Minibinder mutants against the phosphocarrier protein HPr

A methionine stands out at this binding site, its flexible, nonpolar side chain met by two helices of the binder at once. It belongs to the target, the phosphocarrier protein HPr from the Terrabacteria group. All structures and binding outcomes described here are predicted by computation, and none is a laboratory measurement.

Target sequence: MEKEFIIANEKGLHARPATLLVSIASKFDCNITVTYDGVTVDLKSIMNVLSLGLKRGSLITIRTDGVDEVAALKKISENIVNFNLR

Starting minibinder, 90 residues: SPELYEFLEYLRESGILSDSSVELLKRFMRKHLPEQENPSEEEFSIRVLIAYLLIYQVLRLERKDHPEIIKEGLEAFKRRFGRYLKPYGY

Predicted structure:
Amino acid sequence: MEKEFIIANEKGLHARPATLLVSIASKFDCNITVTYDGVTVDLKSIMNVLSLGLKRGSLITIRTDGVDEVAALKKISENIVNFNLR
Amino acid sequence: SPELYEFLEYLRESGILSDSSVELLKRFMRKHLPEQENPSEEEFSIRVLIAYLLIYQVLRLERKDHPEIIKEGLEAFKRRFGRYLKPYGY
Repeated sequence: MEKEFIIANEKGLHARPATLLVSIASKFDCNITVTYDGVTVDLKSIMNVLSLGLKRGSLITIRTDGVDEVAALKKISENIVNFNLR
Repeated sequence: SPELYEFLEYLRESGILSDSSVELLKRFMRKHLPEQENPSEEEFSIRVLIAYLLIYQVLRLERKDHPEIIKEGLEAFKRRFGRYLKPYGY
């Protein structure tokens, strides 16, 4: 499954929100990736996610693939939406 | 967060992680987790979670053939900081 998001927070997906997102993703069994500007990394990798440098206005694609892919995308989507409302 | 840097020194001194891995972790933490005076319990818990995920990722990469060493490092972390991880399900 996949879904696109725009990072809306002025500070971008900095260390705190990135870590919370990685923590959520890490609790699911499926493969979870984030794509930005043609670069795809494992959403369970805190170092790779932080290294993307996602800023306000970044268009990202989240892909989930596996047994719990629906639940994973739902939970990740809720976290990103809540982060963006701040 | 001198407590987290002290723990990284423990990982180096105990041989759980190499010198280069500990220096990488310190650089990442300095860049992405700037020092904060008198953090609240919630703020410190987030810092602990960041450190946990960073350490776990480096342990998995460096000690991929030694799950007993990975377990040793994570258990030592949880012994010292585990109460701060509980809100996040760890």

The methionine is target M47. In the starting design, binder helix 2 covers it and nearby target L50. Binder helix 3 reaches from target A15, R16, T19 and L20 across to target S45, I46 and M47, while the binder's C-terminal loop lies by target L20, S23 and K27. Both chains have an isoleucine numbered 46. Each mutant is built on and compared with the incumbent, the best design so far.

1. Q57S changes a helix 3 glutamine that hydrogen-bonds to target S45 and the backbone of target I46 and M47. The modelled interface after Q57S is plausibly as stable as before, and the starting design remains the incumbent. Serine keeps only a contact with target M47, and binder Y90 loses its hydrogen bond to target S23. The glutamine's bonds may be worth little more than those it could make with water.

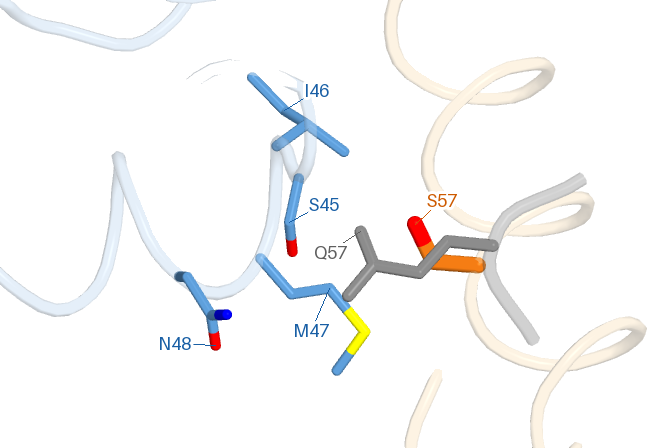
Q57S with the old side chain in gray, the new one in orange, and target S45, I46, M47 and N48 in blue. Here and below, any dashes link polar atoms that lie close in one sampled model; the text counts only contacts that most of the models share.

2. L54F enlarges a helix 3 leucine resting on target I46 and M47. Following L54F, the complex is predicted to be about equally stable, so the leucine stays. The ring additionally reaches target L50 and binder L53 meets target V22, but binder L24 leaves target M47. The nonpolar packing seems to be redistributed without a net gain.

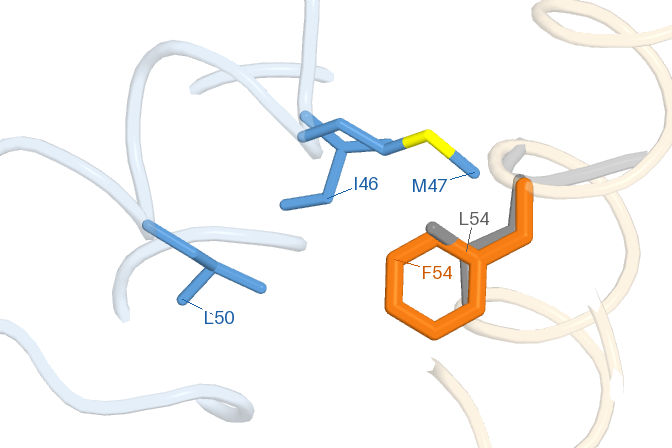
L54F beside target I46, M47 and L50.

3. Q57D puts an acid in place of the glutamine bonded to target S45 and the adjoining backbone. Modelled in complex with the target, this variant is seemingly a far stronger binder, and it becomes the incumbent. Aspartate keeps the glutamine's partners. Binder R60 gains a salt bridge to target D42 and a hydrogen bond to the target K44 backbone, while binder Y90 loses its bond to target S23. Target I46 and M47 begin a helix, where free backbone NH groups favor a negative charge, which may explain why similar contacts now count for more.

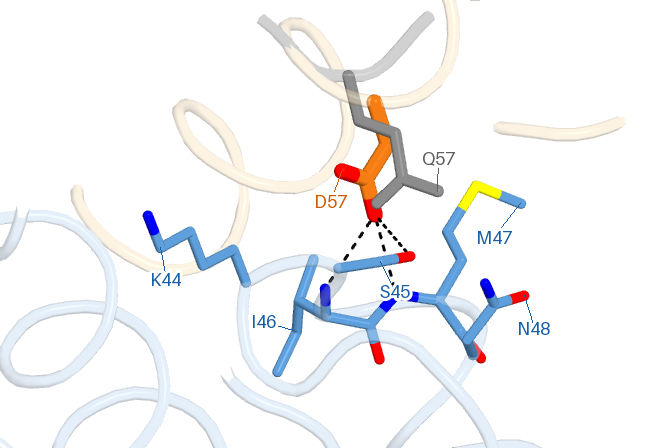
Q57D with the target stretch from K44 to N48.

4. L53V/R60A shortens two helix 3 residues: L53, which touches target V22 and I46, and R60, which bonds to target D42 and K44. The pair probably impairs predicted binding and is dropped. Valine touches target T19 and I46, alanine has no lasting contact, and binder Y90 regains its bond to target S23. Losing the arginine's polar links, the leucine's reach or both could account for the result.

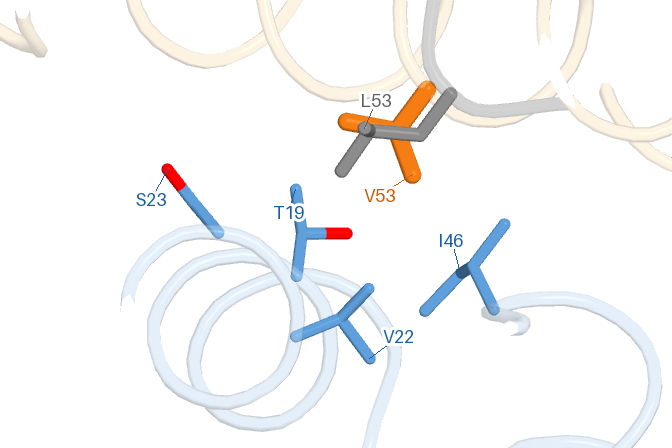
L53V among target T19, V22, S23 and I46.

5. L4V alters a helix 1 residue with no persistent contact across the interface. Against the target, the L4V form is computed to perform on a par with the incumbent, which is unchanged. Valine also stays clear of the target, the likely reason it matters so little, although binder V58 loses touch with target M47.

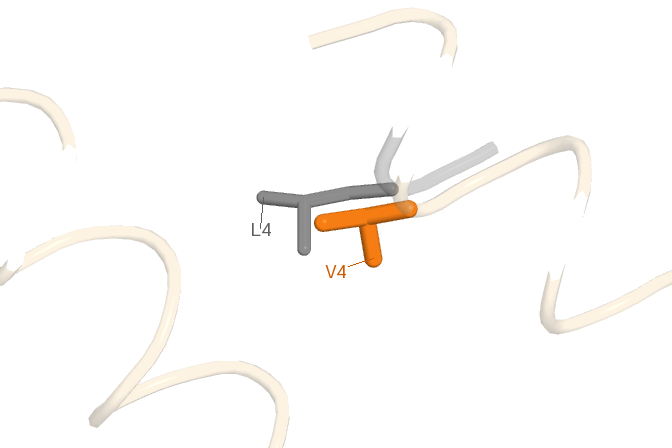
L4V, with no target residue near enough to be drawn.

6. I50T replaces a helix 3 isoleucine lying against target A15 and T19. Under I50T, predicted affinity goes up sharply, and the mutation joins Q57D in the incumbent. Threonine still touches target T19 and now hydrogen-bonds to it, and binder I46 reaches it too. Binder R60 loses its bond to target K44, and binder Y90 its contact with target K27. Threonine is β-branched like isoleucine, so it probably offers a polar partner to the target's threonine while still fitting the space.

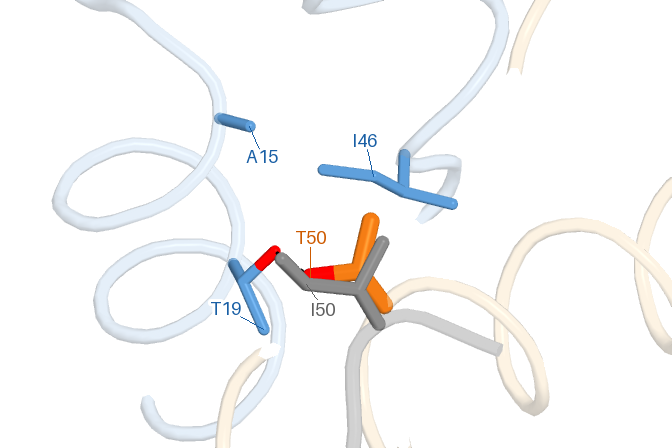
I50T near target A15, T19 and I46.

7. L49N substitutes a polar amide for a helix 3 leucine that leans on target T19. The modelled interface after L49N is plausibly less stable, and the leucine is retained. Asparagine only grazes target T19, and binder I46 and T50 also stop packing against it. This suggests that the leucine supports a snug fit along this whole stretch of helix.

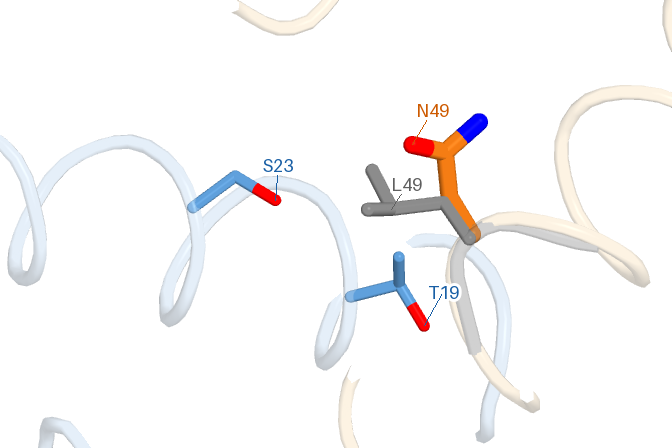
L49N alongside target T19 and S23.

8. Y90V changes the binder's last residue, which in the incumbent only brushes target S23, S26 and K27. Following Y90V, the complex is expected to be about as stable, and the mutation is not kept. Valine makes no lasting contact, and binder I46 comes away from target L20. A loosely held terminal ring apparently contributes little.

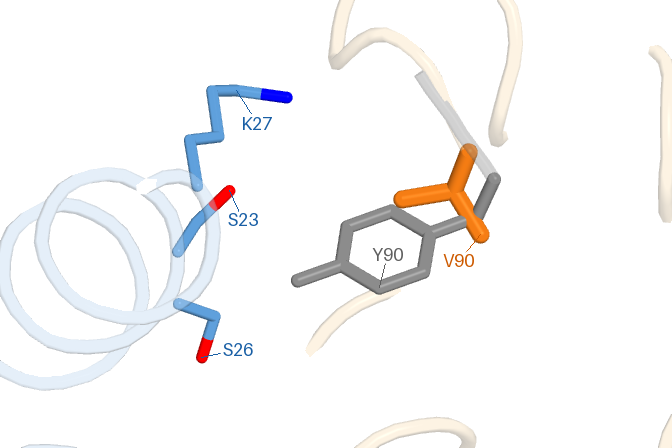
Y90V with target S23, S26 and K27.

9. E42P replaces a glutamate early in helix 3 that forms a salt bridge with target R16. The modelled E42P variant is seemingly no different as a binder, so the incumbent stands. The bridge disappears, while binder Y90 gains a hydrogen bond to target S23 and contact with target K27. These may compensate, or the bridge may be worth little, as is common for ion pairs exposed to water.

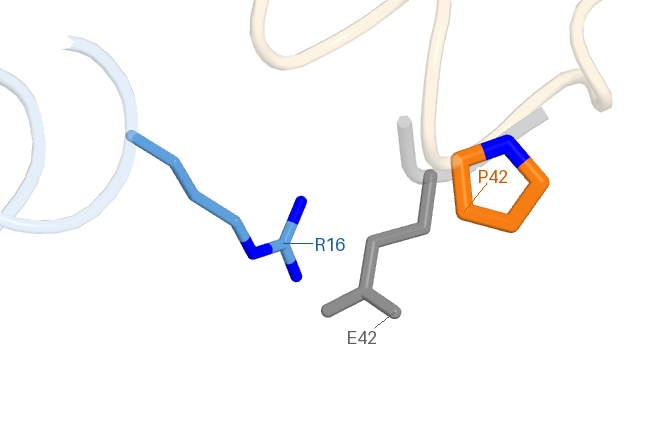
E42P and target R16.

10. F28Y adds a hydroxyl to a helix 2 ring that sits on target M47. It probably makes no difference to predicted binding and is not carried forward. Tyrosine keeps the methionine contact and adds a hydrogen bond to target S51. That bond may only repay the cost of taking water away from the two hydroxyls.

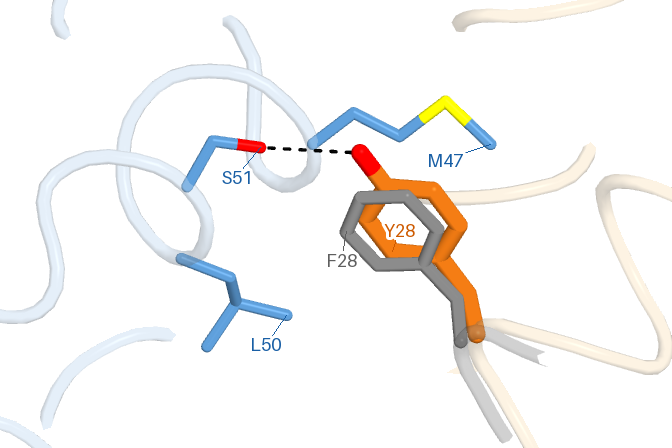
F28Y next to target M47, L50 and S51.

11. L54V/Y88T changes the helix 3 leucine over target I46 and M47, together with a loop tyrosine whose backbone hydrogen-bonds to target K27. Against the target, this form is predicted to perform worse than the incumbent and is set aside. Valine reaches only target M47, and threonine scarcely meets target K27, though binder F28 and Y90 pick up target L50 and S23, respectively. Thinner cover of target I46 and a looser loop are both possible causes.

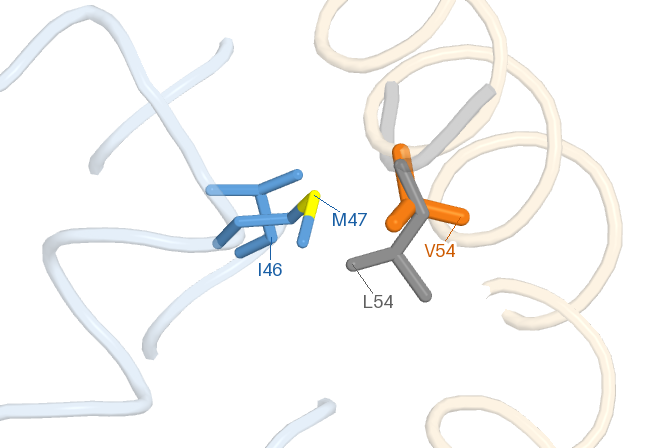
L54V facing target I46 and M47.

12. T50Q/D57H exchanges the binder threonine bonded to target T19 and the binder aspartate bonded to target S45, I46 and M47. Under these mutations, computed affinity falls steeply, and neither is kept. Glutamine still bonds to and touches target T19, whereas histidine merely rests on target M47, and packing shifts elsewhere along helices 2 and 3. Removing the carboxylate from the start of the target helix is a likely cause, given mutant 3, but the longer side chain at binder position 50 may share the blame.

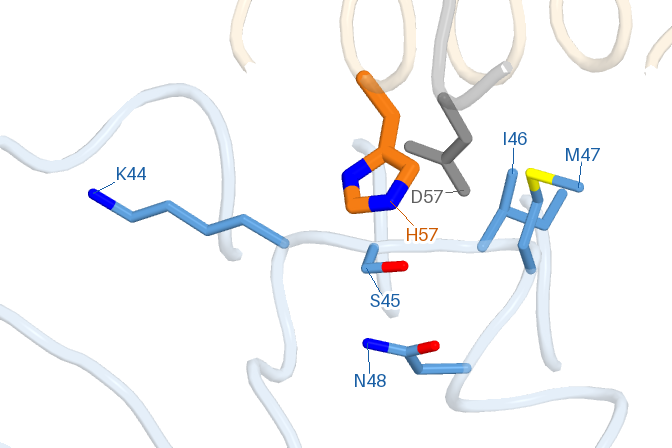
D57H with target K44, S45, I46, M47 and N48.

13. I46W/L54Y brings two aromatics into helix 3, where binder I46 touches target R16, T19 and L20, and binder L54 touches target I46 and M47. The modelled interface is plausibly far less stable, so the incumbent holds. Tryptophan contacts target A15 and R16 but leaves T19 and L20. Tyrosine keeps the leucine's partners, yet binder L24 and V58 both lose target M47. The added bulk may disturb the fit, although phenylalanine is tolerated at position 54 in mutant 2, and neither mutation is tested alone.

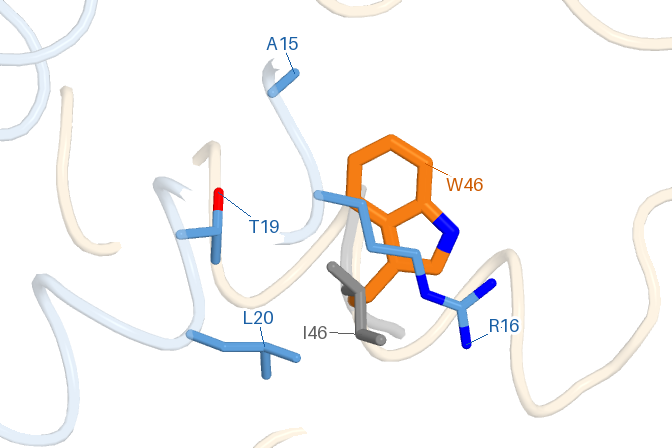
I46W among target A15, R16, T19 and L20.

14. L25V/I46E alters a helix 2 leucine that hardly reaches target M47 and the binder isoleucine on target R16, T19 and L20. Following both mutations, the complex is predicted to be about equally stable, and the incumbent stays. Valine remains marginal, while glutamate gives up target T19 and L20 but forms a salt bridge with R16. Binder F28, L53 and R60 also gain contacts. These additions may roughly offset the lost nonpolar packing.

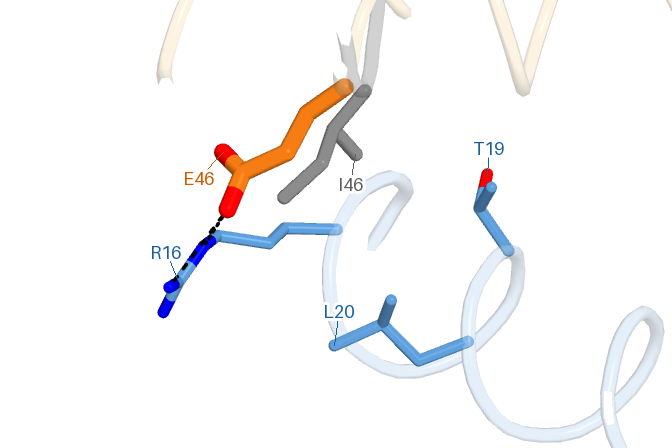
I46E beside target R16, T19 and L20.

15. F28M swaps the helix 2 ring on target M47 for a flexible thioether chain. Modelled with the target, the variant seemingly binds much as the incumbent does, and it is not adopted. The new side chain keeps the same contact. With phenylalanine, tyrosine and methionine all comparable, this position appears to accept varied shapes of mostly nonpolar bulk.

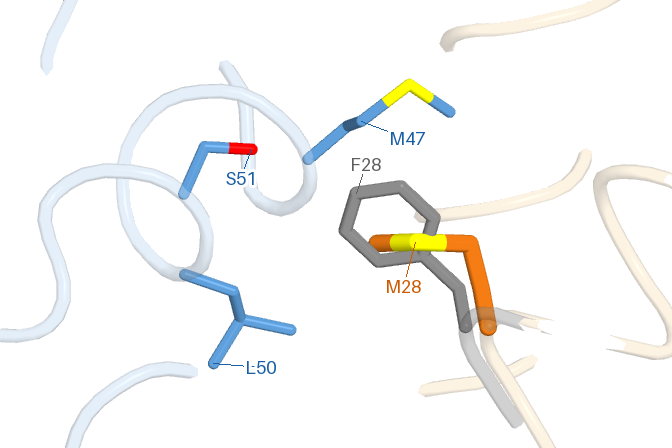
F28M near target M47, L50 and S51.

16. L25V/Y56R changes the helix 2 leucine at the fringe of target M47 and a helix 3 tyrosine with no sustained target contact. The pair probably improves predicted binding, and both mutations enter the incumbent. Arginine hydrogen-bonds to target S26 and the target K44 backbone, while valine stays peripheral. Binder F28 gains target L50 and binder Y90 engages target S23, though binder I46 leaves target T19. The arginine's long reach to new polar partners is the likelier explanation, but no mutant separates it from L25V.

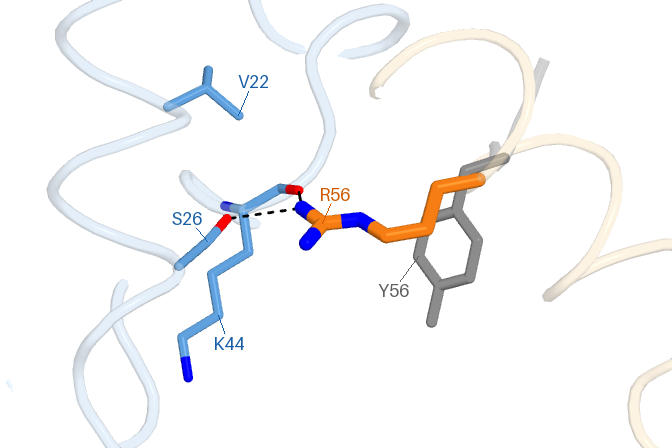
Y56R with target V22, S26 and K44.

17. E42K/L49Y reverses the charge of the binder glutamate paired with target R16 and enlarges the binder leucine on target T19. Against the target, this form is predicted to perform far worse than the incumbent and is discarded. Lysine makes only glancing contact with target R16. Tyrosine keeps target T19 and bonds to S23, but binder Y90 loses that serine, and the binder G89 backbone loses its bond to target K27. Since simply removing the salt bridge is tolerated in mutant 9, charge repulsion, displacement of the C-terminal loop or both are more likely causes.

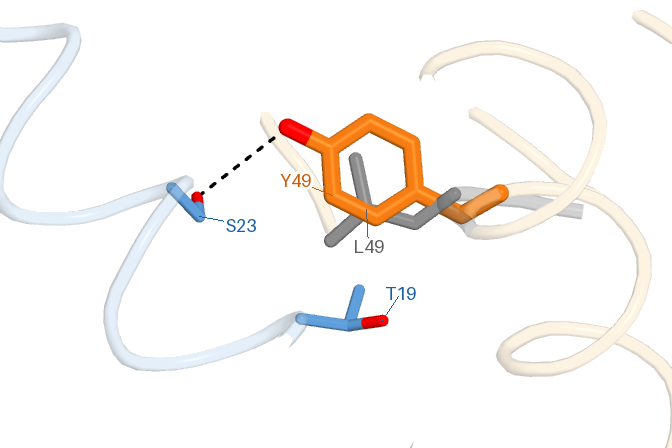
L49Y alongside target T19 and S23.

The best design overall is mutant 16, which carries L25V/I50T/Y56R/Q57D. It is predicted to bind far better than the starting design, and its interface is modelled with confidence.

Final sequence: SPELYEFLEYLRESGILSDSSVELVKRFMRKHLPEQENPSEEEFSIRVLTAYLLIRDVLRLERKDHPEIIKEGLEAFKRRFGRYLKPYGY

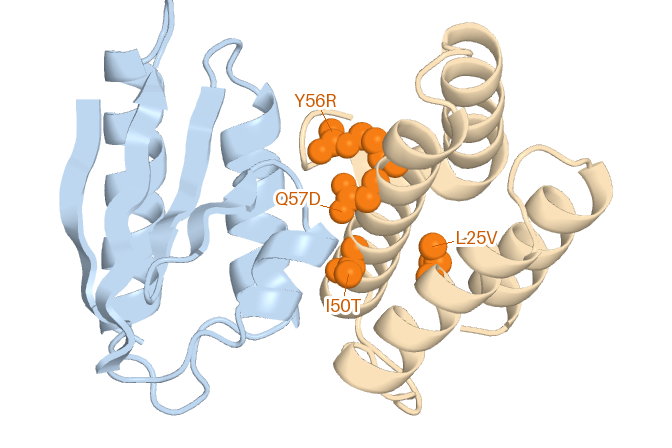
The whole final complex, with the target in pale blue, the binder in pale orange and the side chains that differ from the start as orange spheres.

For this target, the predictions favor a binder helix that sets short polar side chains within a nonpolar face. The clearest preferences are aspartate at binder position 57, facing target S45 and the backbone of I46 and M47, and threonine at position 50, bonded to target T19. Arginine at position 56, reaching target S26 and K44, also looks favorable, though it is seen only together with L25V.

Around these, the models favor leucine at binder position 49 against target T19, and nonpolar cover of target I46, M47 and L50. Leucine or phenylalanine serves at binder position 54, and phenylalanine, tyrosine or methionine at 28, with L24, L53 and V58 adding to the packing. Binder positions 42, 46 and 90 allow some latitude, accepting proline, glutamate and valine, respectively.

The predictions argue against asparagine at binder position 49. On the evidence of paired mutations only, they also disfavor shortening 53 with 60 or 54 with 88, replacing both T50 and D57, placing large aromatics at both 46 and 54, and combining a positive charge opposite target R16 with tyrosine at 49.